Engineer: The target is thioredoxin from Megasphaera, a small redox protein whose family reduces disulfide bonds in other proteins. The binder is a 67-residue minibinder.
Target sequence: MAVVSIDSDADFSVKVLRQPGIVIADFWAPWCEPCKMVHSEISQAAANFGDAVKVVRINVDTMRNVAEKYEIMAVPTLLFFKDGKPLKRIIGYASQAEISKFLASVVAENKAAGFDNKNIGMI
Starting binder: QYRYRQNAYNGRTMPNALPIPKTYKDAIKEMRRAYRLYKKTKDPEEKAFYKHLAKSLLEEAKRLKSQ

Predicted complex (target, then binder):
């Protein structure tokens, strides 16, 4: 699992909008004391999903265009993307358990879609 | 004020809103954005947050105008 800071609009496009799979966008600010706690919760949850889930950190003070585009009005805010599309928003504190439960539901949906796809024998 | 915020979040920890607007014009702009999100959002917890935020921004705008 890799945690990456987003430093430009182009970087956001590449690492979030064009990134296949699940990306958790962690919107934070230097003046936001609880943002460190939430980042720890996100990292612990994502670690259980390996490369299926990527985490990016977006400083709302320097990435103002992205924060405005996604209507971020408070930190911490978590925005979940799947295949470049916003899927869910959590405003404020979110526990590892809460984040993991949502991630598991998205991953399970993908597995169910492909679950019986391959190993059904045809004669 | 504080009790209202707790009721809106059912005791959840309040997030830190982005920096307080410096002018009446910006406070009104942000208040309108929060109100639009309140009307648009379907998640009950997000709706409660945006409703609270819009109210807080309106009060801040009133303070800025009366300076």
């Amino acid at each position: 699992m890799a945690v990456v800071s987003i430093d430009s609009d182009a970087d956001f496009s590449v690492k979030v909008l064009r990134q296949p799979g699940i990306v958790i966008a962690d919107f934070w600010a230097p003046w936001c004391e609880p943002c460190k706690m939430v980042h720890s919760e996100i990292s612990q949850a994502a670690a259980n999903f390996g490369d299926a889930v990527k985490v990016v950190r977006i400083n709302v003070d320097t990435m103002r265009n992205v924060a405005e585009k996604y209507e971020i009005m408070a930190v911490p805010t978590l925005l979940f993307f799947k295949d470049g599309k916003p899927l869910k928003r959590i405003i404020g504190y979110a526990s590892q358990a809460e984040i993991s439960k949502f991630l598991a539901s998205v991953v399970a949906e993908n597995k169910a879609a492909g679950f019986d796809n391959k190993n059904i024998g045809m004669i | 004020q504080y009790r209202y915020r707790q009721n809106a979040y059912n005791g959840r920890t309040m997030p830190n809103a982005l920096p307080i607007p410096k002018t009446y014009k910006d406070a009104i702009k942000e208040m309108r954005r929060a109100y639009r999100l309140y009307k648009k959002t379907k998640d009950p917890e997000e709706k409660a947050f945006y409703k609270h935020l819009a109210k807080s921004l309106l009060e801040e705008a009133k303070r800025l105008k009366s300076q």
What does the site on the target look like?

Analyst: It is mostly a nonpolar surface with charge around it. The target's W31, C32 and P34 form one part, I72, M73, A74 and V75 another, and I91, G92 and Y93 a third. Acidic E71 and E98 and basic K88 and R89 add the charges. The starting binder sets L18, A34, L37 and L53 against M73, P19 against W31, and F49 and Y50 against I91. Its R12 pairs with E98, and its R36 and K40 with E71. All structures and binding effects here are computed; none is measured.

Engineer: The first step is T13P, on the binder's second strand. How does it fare?

Analyst: It scores level with the starting design, which stays the best design so far. Neither T13 nor P13 has a steady contact with the target, which fits the flat result. L18 picks up W31, without a visible benefit.

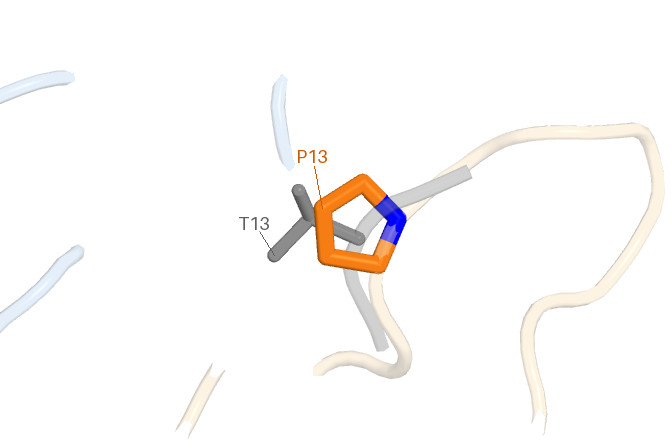
Close-up of T13P, old side chain gray and new one orange; no target residue (these would be blue) is close enough to be drawn. Dashes in these pictures mark polar contacts in a single prediction; the discussion ignores those that don't recur across predictions.

Engineer: Next, three substitutions together: P19V in a loop, with E30K and A34W on the first helix.

Analyst: The trio scores below the best design so far, so it is dropped. Before the change, P19 packs against the target's W31, A34 against M73, and E30 only grazes M73. The model gives no trustworthy pose for the variant, so the new contacts can't be read. Tryptophan's bulk in place of a small alanine may be a problem, but the step doesn't separate the three.

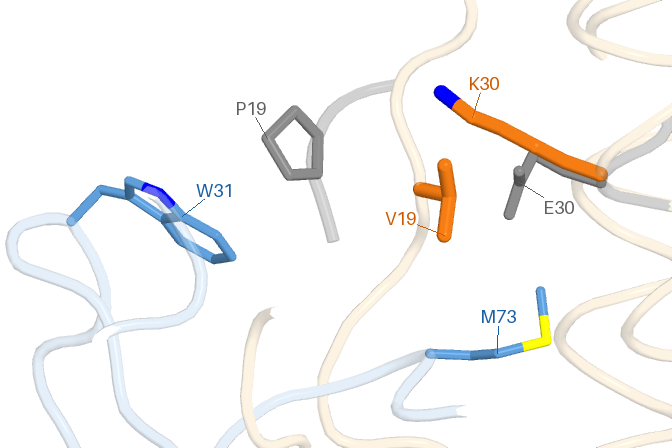
Close-up of P19V and E30K, with the variant laid onto the earlier design's pose, near the target's W31 and M73.

Engineer: H52N, on the second helix?

Analyst: No real change by the score, and the best design so far stands. Position 52 has no steady target contact with either side chain, so a small effect is unsurprising. L18 gains W31 and V75 in the model, yet the score doesn't follow.

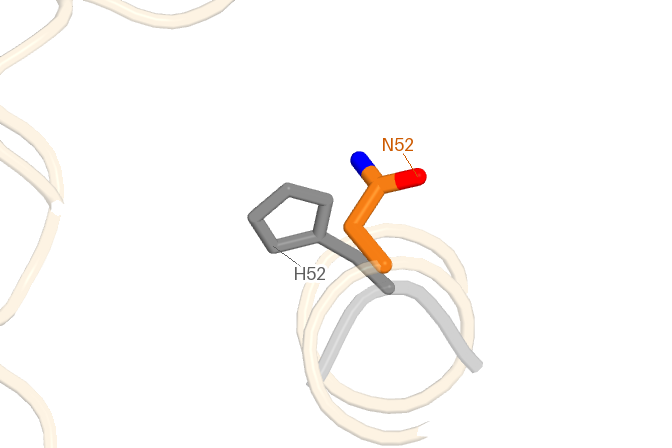
Close-up of H52N; no target residue is close enough to be drawn.

Engineer: Then R12M on the second strand, L37F on the first helix and Y50H on the second, all at once.

Analyst: The set is predicted to bind worse and isn't kept. In the best design so far, R12 forms a salt bridge with the target's E98, L37 packs on E71 and M73, and Y50 covers I91. The new pose is too uncertain to interpret. Uncharged methionine cannot keep the salt bridge, which may contribute, though the other two changes could matter as much.

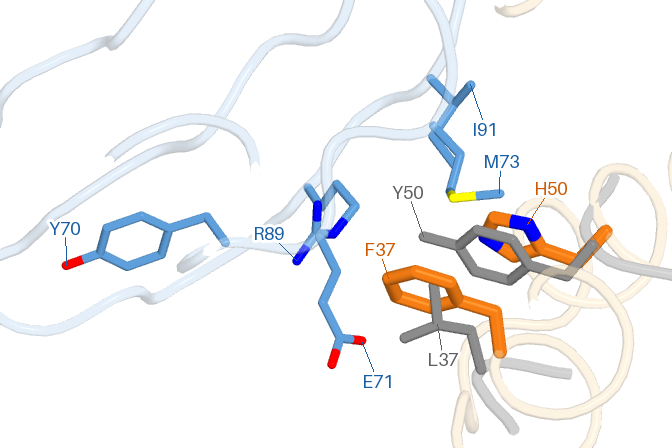
Close-up of L37F and Y50H, with the target's Y70, E71, M73, R89 and I91.

Engineer: What about L37V alone?

Analyst: It comes out even with the best design so far, which is unchanged. L37 touches both E71 and M73; the shorter valine keeps only E71. Elsewhere, Y2 and L18 gain W31, and Y50 gains M73. Those gains may offset the lost contact.

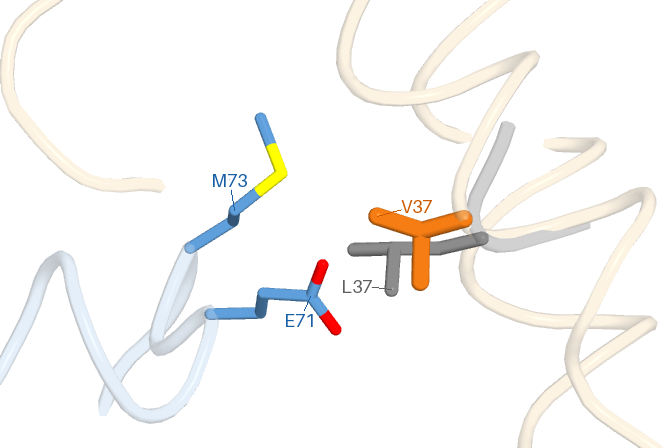
Close-up of L37V, with the target's E71 and M73.

Engineer: Another set of three: D43F in a loop, with Y50P and L57K on the second helix.

Analyst: It is inferior by the score, and the best design so far stays. Of the three original residues, only Y50 has a steady contact, on the target's I91. The variant's pose can't be relied on. Proline inside a helix disrupts its backbone hydrogen bonding, so Y50P is a plausible culprit, but not an isolated one.

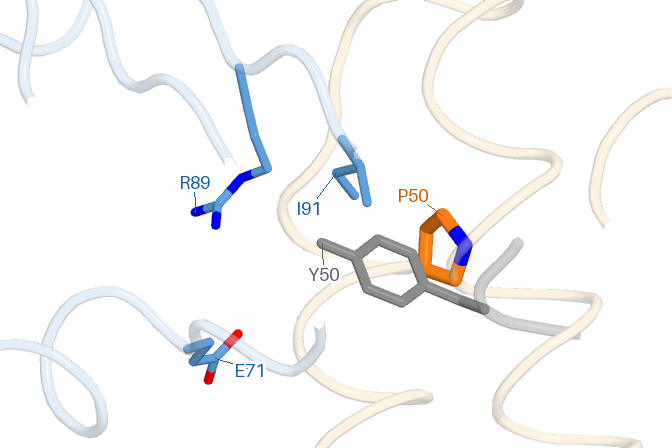
Close-up of Y50P, with the target's E71, R89 and I91.

Engineer: E30L, on the first helix?

Analyst: The score hardly moves, and nothing is carried forward. Glutamate and leucine both just brush the target's M73, so this looks like an edge position where side-chain polarity counts for little. W31 trades one neighbor for another, losing P19 and gaining L18.

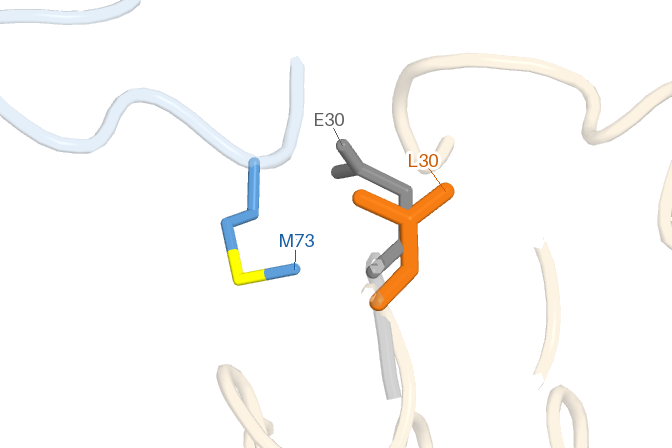
Close-up of E30L, with the target's M73.

Engineer: The same position again, E30D, now paired with R33Q one turn along.

Analyst: Again about equal to the best design so far, which is retained. E30 makes only marginal contact with M73, while R33 packs against it. With no dependable pose for the pair, the contacts don't explain why replacing R33 costs so little.

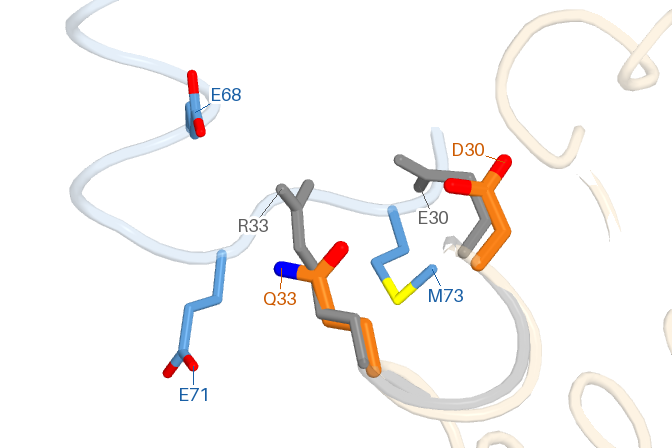
Close-up of R33Q and E30D, with the target's E68, E71 and M73.

Engineer: Now T13P returns, joined by P15Y on the same strand and E30Y on the first helix.

Analyst: The modelled interface improves, and this triple becomes the best design so far. P13 now packs on the target's Y93. P15 had covered A74, I91 and G92; Y15 instead lightly touches P34, A74 and V75. Y30 has no steady contact. D43 gains a salt bridge with K88, while L18 loses A74 and P19 loses W31. T13P alone was neutral, so the gain probably needs P15Y, E30Y or the combination. The contacts don't say which.

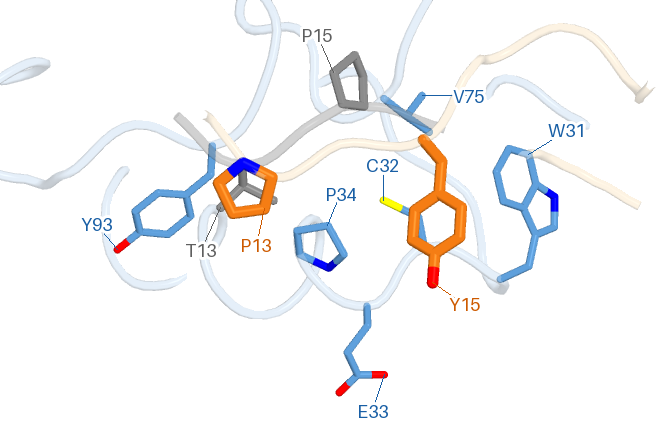
Close-up of P15Y and T13P, with the old binder laid onto the new pose, near the target's W31, C32, E33, P34, V75 and Y93.

Engineer: On that design, A34E on the first helix with F49M on the second.

Analyst: This pair scores far below the best design so far and is rejected. A34 lies lightly against M73, and F49 packs on A74 and I91. What replaces those contacts is unclear, as the pose isn't trustworthy. A charged glutamate facing nonpolar M73 is a likely cost, but losing the aromatic ring at 49 could also count.

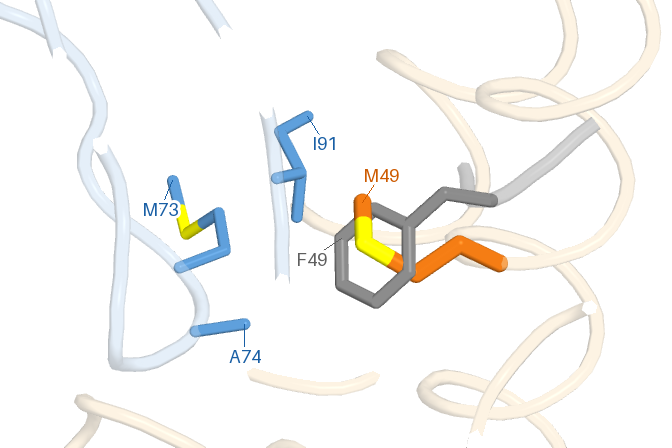
Close-up of F49M, with the target's M73, A74 and I91.

Engineer: N7E on the first strand, plus L37F?

Analyst: Predicted to bind worse, so the triple remains the best design so far. Position 7 has no steady contact before or after, and F37 keeps L37's contacts with E71 and M73. The losses are elsewhere: the salt bridges from R33 to the target's E68 and from D43 to K88. Losing those charge pairs may explain the drop.

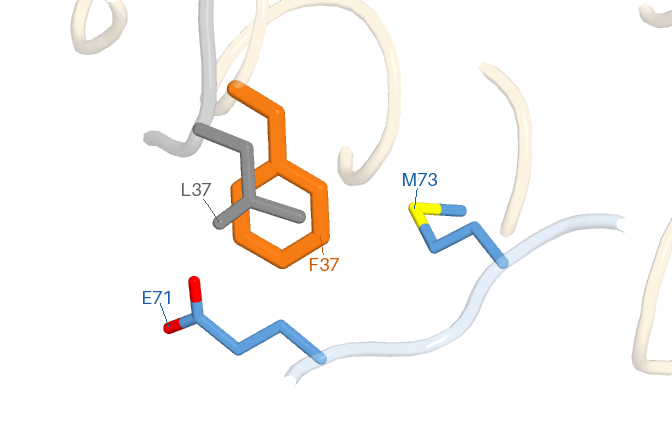
Close-up of L37F, with the target's E71 and M73.

Engineer: Y15F on the second strand, together with F49L on the second helix.

Analyst: Roughly a tie, so the best design so far is kept. F15 sits more firmly than Y15, packing on W31, C32 and P34 with a backbone hydrogen bond to V75. A17 also gains I72 and a backbone hydrogen bond to R64, which P19 now touches as well. Against that, L49 keeps I91 but gives up A74, Y50 loses I91, and D43 loses K88. Gains and losses may simply cancel.

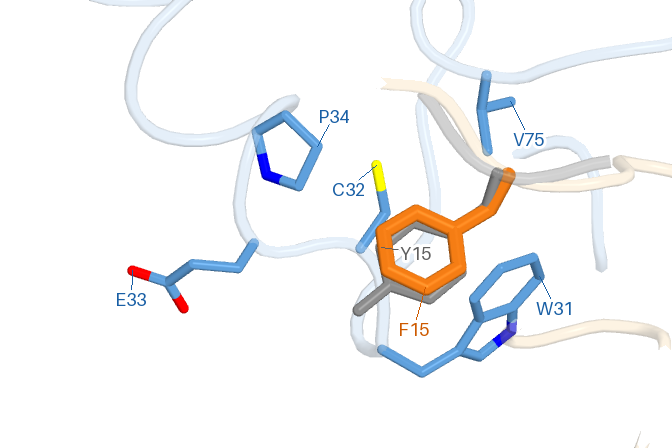
Close-up of Y15F, with the target's W31, C32, E33, P34 and V75.

Engineer: M14Y, a single substitution on the second strand?

Analyst: It scores far above the previous best and takes its place. M14 only skims P34, P76 and G92, whereas Y14 packs on the target's A74. Y4 also reaches W31, A17 reaches I72, and the E46 side chain hydrogen-bonds to the backbone of R89. Since nothing else changes, the predicted gain belongs to M14Y. Tyrosine's broad aromatic ring probably offers a better nonpolar surface.

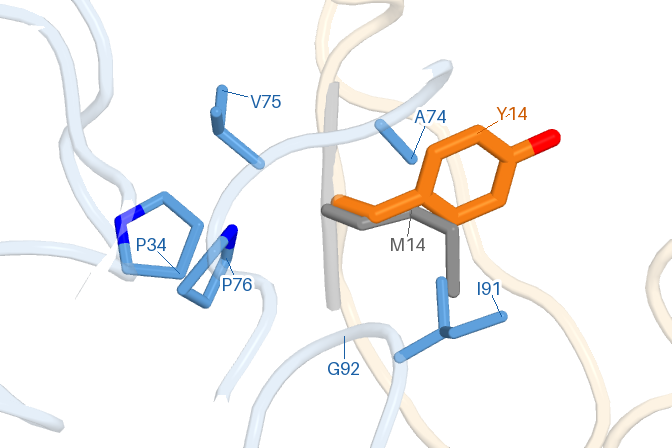
Close-up of M14Y, with the target's P34, A74, V75, P76, I91 and G92.

Engineer: Back to the first helix, with A34I and L37K together.

Analyst: The modelled interface deteriorates badly, and the pair is discarded. I34 still packs on M73, and K37 still packs on E71 and M73 and even adds a salt bridge to E71. But K37 also lies close to the target's R89, and like charges repel, a probable cost. R36 loses its own salt bridge to E71, R33 loses M73 and A17 loses I72. Y50's new contact with M73 doesn't make up for this.

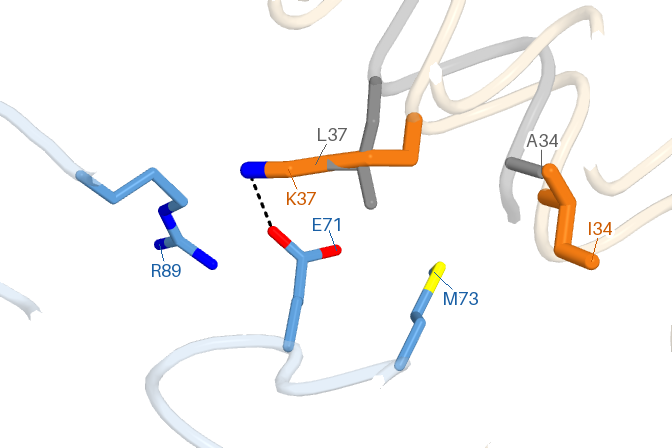
Close-up of L37K and A34I, with the target's E71, M73 and R89.

Engineer: Y15I, L18M and F49Y in one step?

Analyst: Far inferior by the score; the design with M14Y stays in front. I15 keeps Y15's contacts with W31, C32 and P34 and its backbone hydrogen bond with V75, and M18 keeps M73. Y49 holds I91 but loses A74, while A17 loses I72 and D43 loses K88. The missing aromatic ring at 15 may hurt, but those losses alone hardly account for so large a fall.

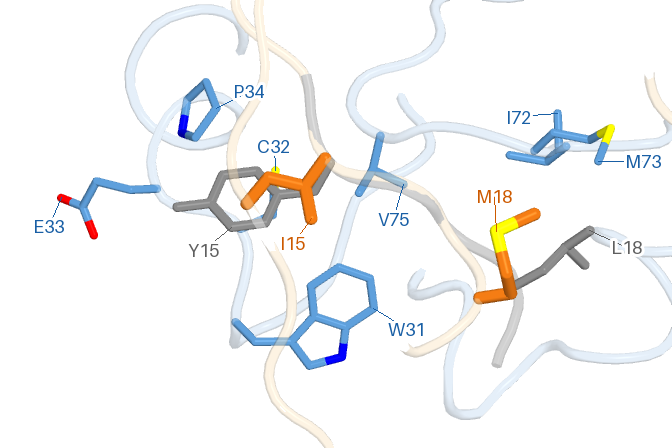
Close-up of Y15I and L18M, with the target's W31, C32, E33, P34, I72, M73 and V75.

Engineer: R3Y in a loop, with Y14L on the second strand.

Analyst: The result is below the best design so far, which carries on. Position 3 has no steady contact either way. L14 swaps A74 for Y93, with a backbone hydrogen bond there, and N16 and L18 gain W31. However, R12 loses its salt bridge to E98 along with its contacts to G92 and the Y93 backbone. Losing that charge pair is a reasonable explanation.

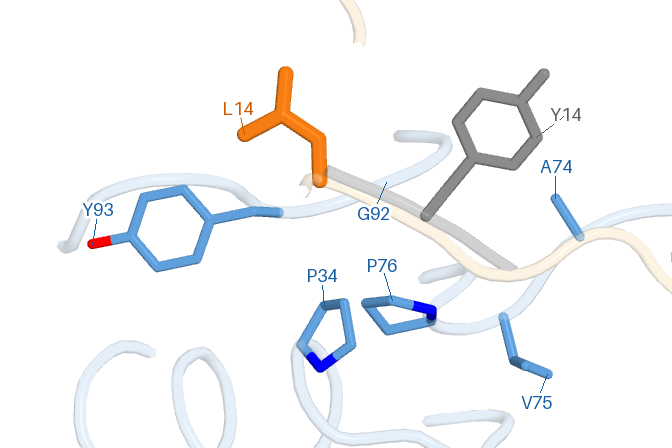
Close-up of Y14L, with the target's P34, A74, V75, P76, G92 and Y93.

Engineer: L18F in the loop and R32K on the first helix?

Analyst: This scores far higher and becomes the best design so far. F18 packs on the target's M73, as L18 did, and position 32 has no steady contact with either residue. E45 gains a salt bridge with K88, while R33 loses E68. Phenylalanine's larger nonpolar surface against M73 may help, though R32K isn't tested separately.

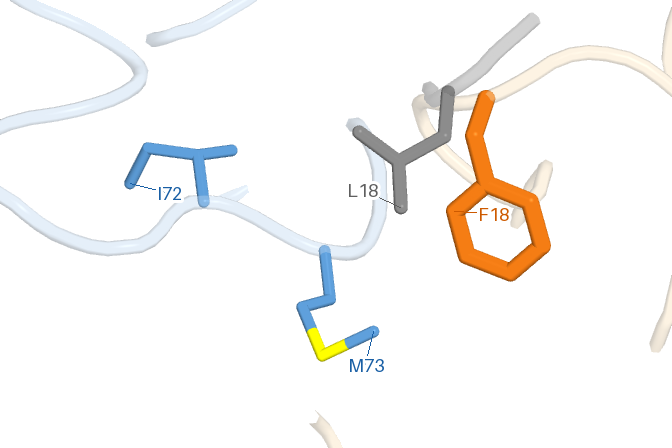
Close-up of L18F, with the target's I72 and M73.

Engineer: And on top of that, Y14W, F18I and E46R?

Analyst: It falls far below the best design so far and isn't adopted. W14 still packs on A74, and I18 on M73. E46, though, had a salt bridge with R89 and a hydrogen bond to its backbone; R46 merely packs on R89 and I91. D43 and E45 both lose K88, and Y4 loses W31. Positive R46 near basic R89 is a likely problem, but all three changes arrive together.

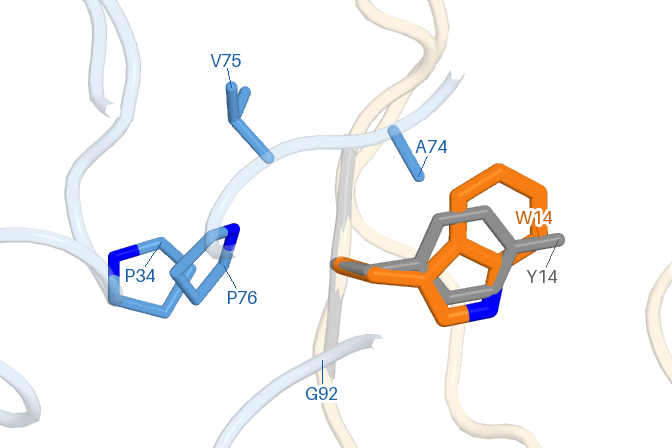
Close-up of Y14W, with the target's P34, A74, V75, P76 and G92.

Engineer: So which design finishes as the best?

Analyst: The one with L18F and R32K, which also carries T13P, M14Y, P15Y and E30Y. It scores far above the starting design, though whether it really binds is unknown.
Final binder: QYRYRQNAYNGRPYYNAFPIPKTYKDAIKYMKRAYRLYKKTKDPEEKAFYKHLAKSLLEEAKRLKSQ

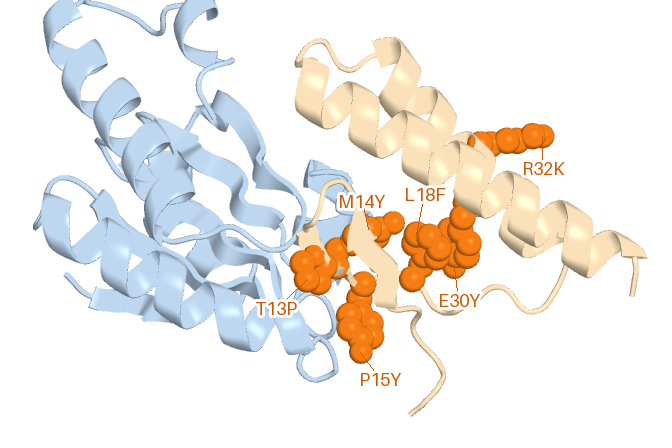
The whole final complex, target pale blue and binder pale orange, with side chains that differ from the start as orange spheres.

Engineer: What does this target want from a binder?

Analyst: The predictions favor aromatic residues along the second strand and the loop after it. Tyrosine at 14 is the clearest case, tested alone and lying on A74; leucine and tryptophan there appear only in losing sets. At 15, tyrosine covers W31, C32 and P34. Phenylalanine seems tolerated, while isoleucine sits in a failed set. Phenylalanine at 18, against M73, is favored with less certainty.

The helices supply nonpolar cover. A34 and L37 meet M73, and F49 and Y50 meet I91. Small alanine looks best at 34, since tryptophan, glutamate and isoleucine all come in losing sets. Position 37 accepts valine, but phenylalanine and lysine fare poorly in company. At 50, both histidine and proline belong to losing sets.

Charge should oppose the target's: R12 toward E98, K40 toward E71, and D43, E45 and E46 toward K88 and R89. What to avoid, with the doubt that bundled changes leave, is positive charge near R89, a charged residue at 34 and proline within the second helix. Positions without steady contact, such as 52, offer little to gain.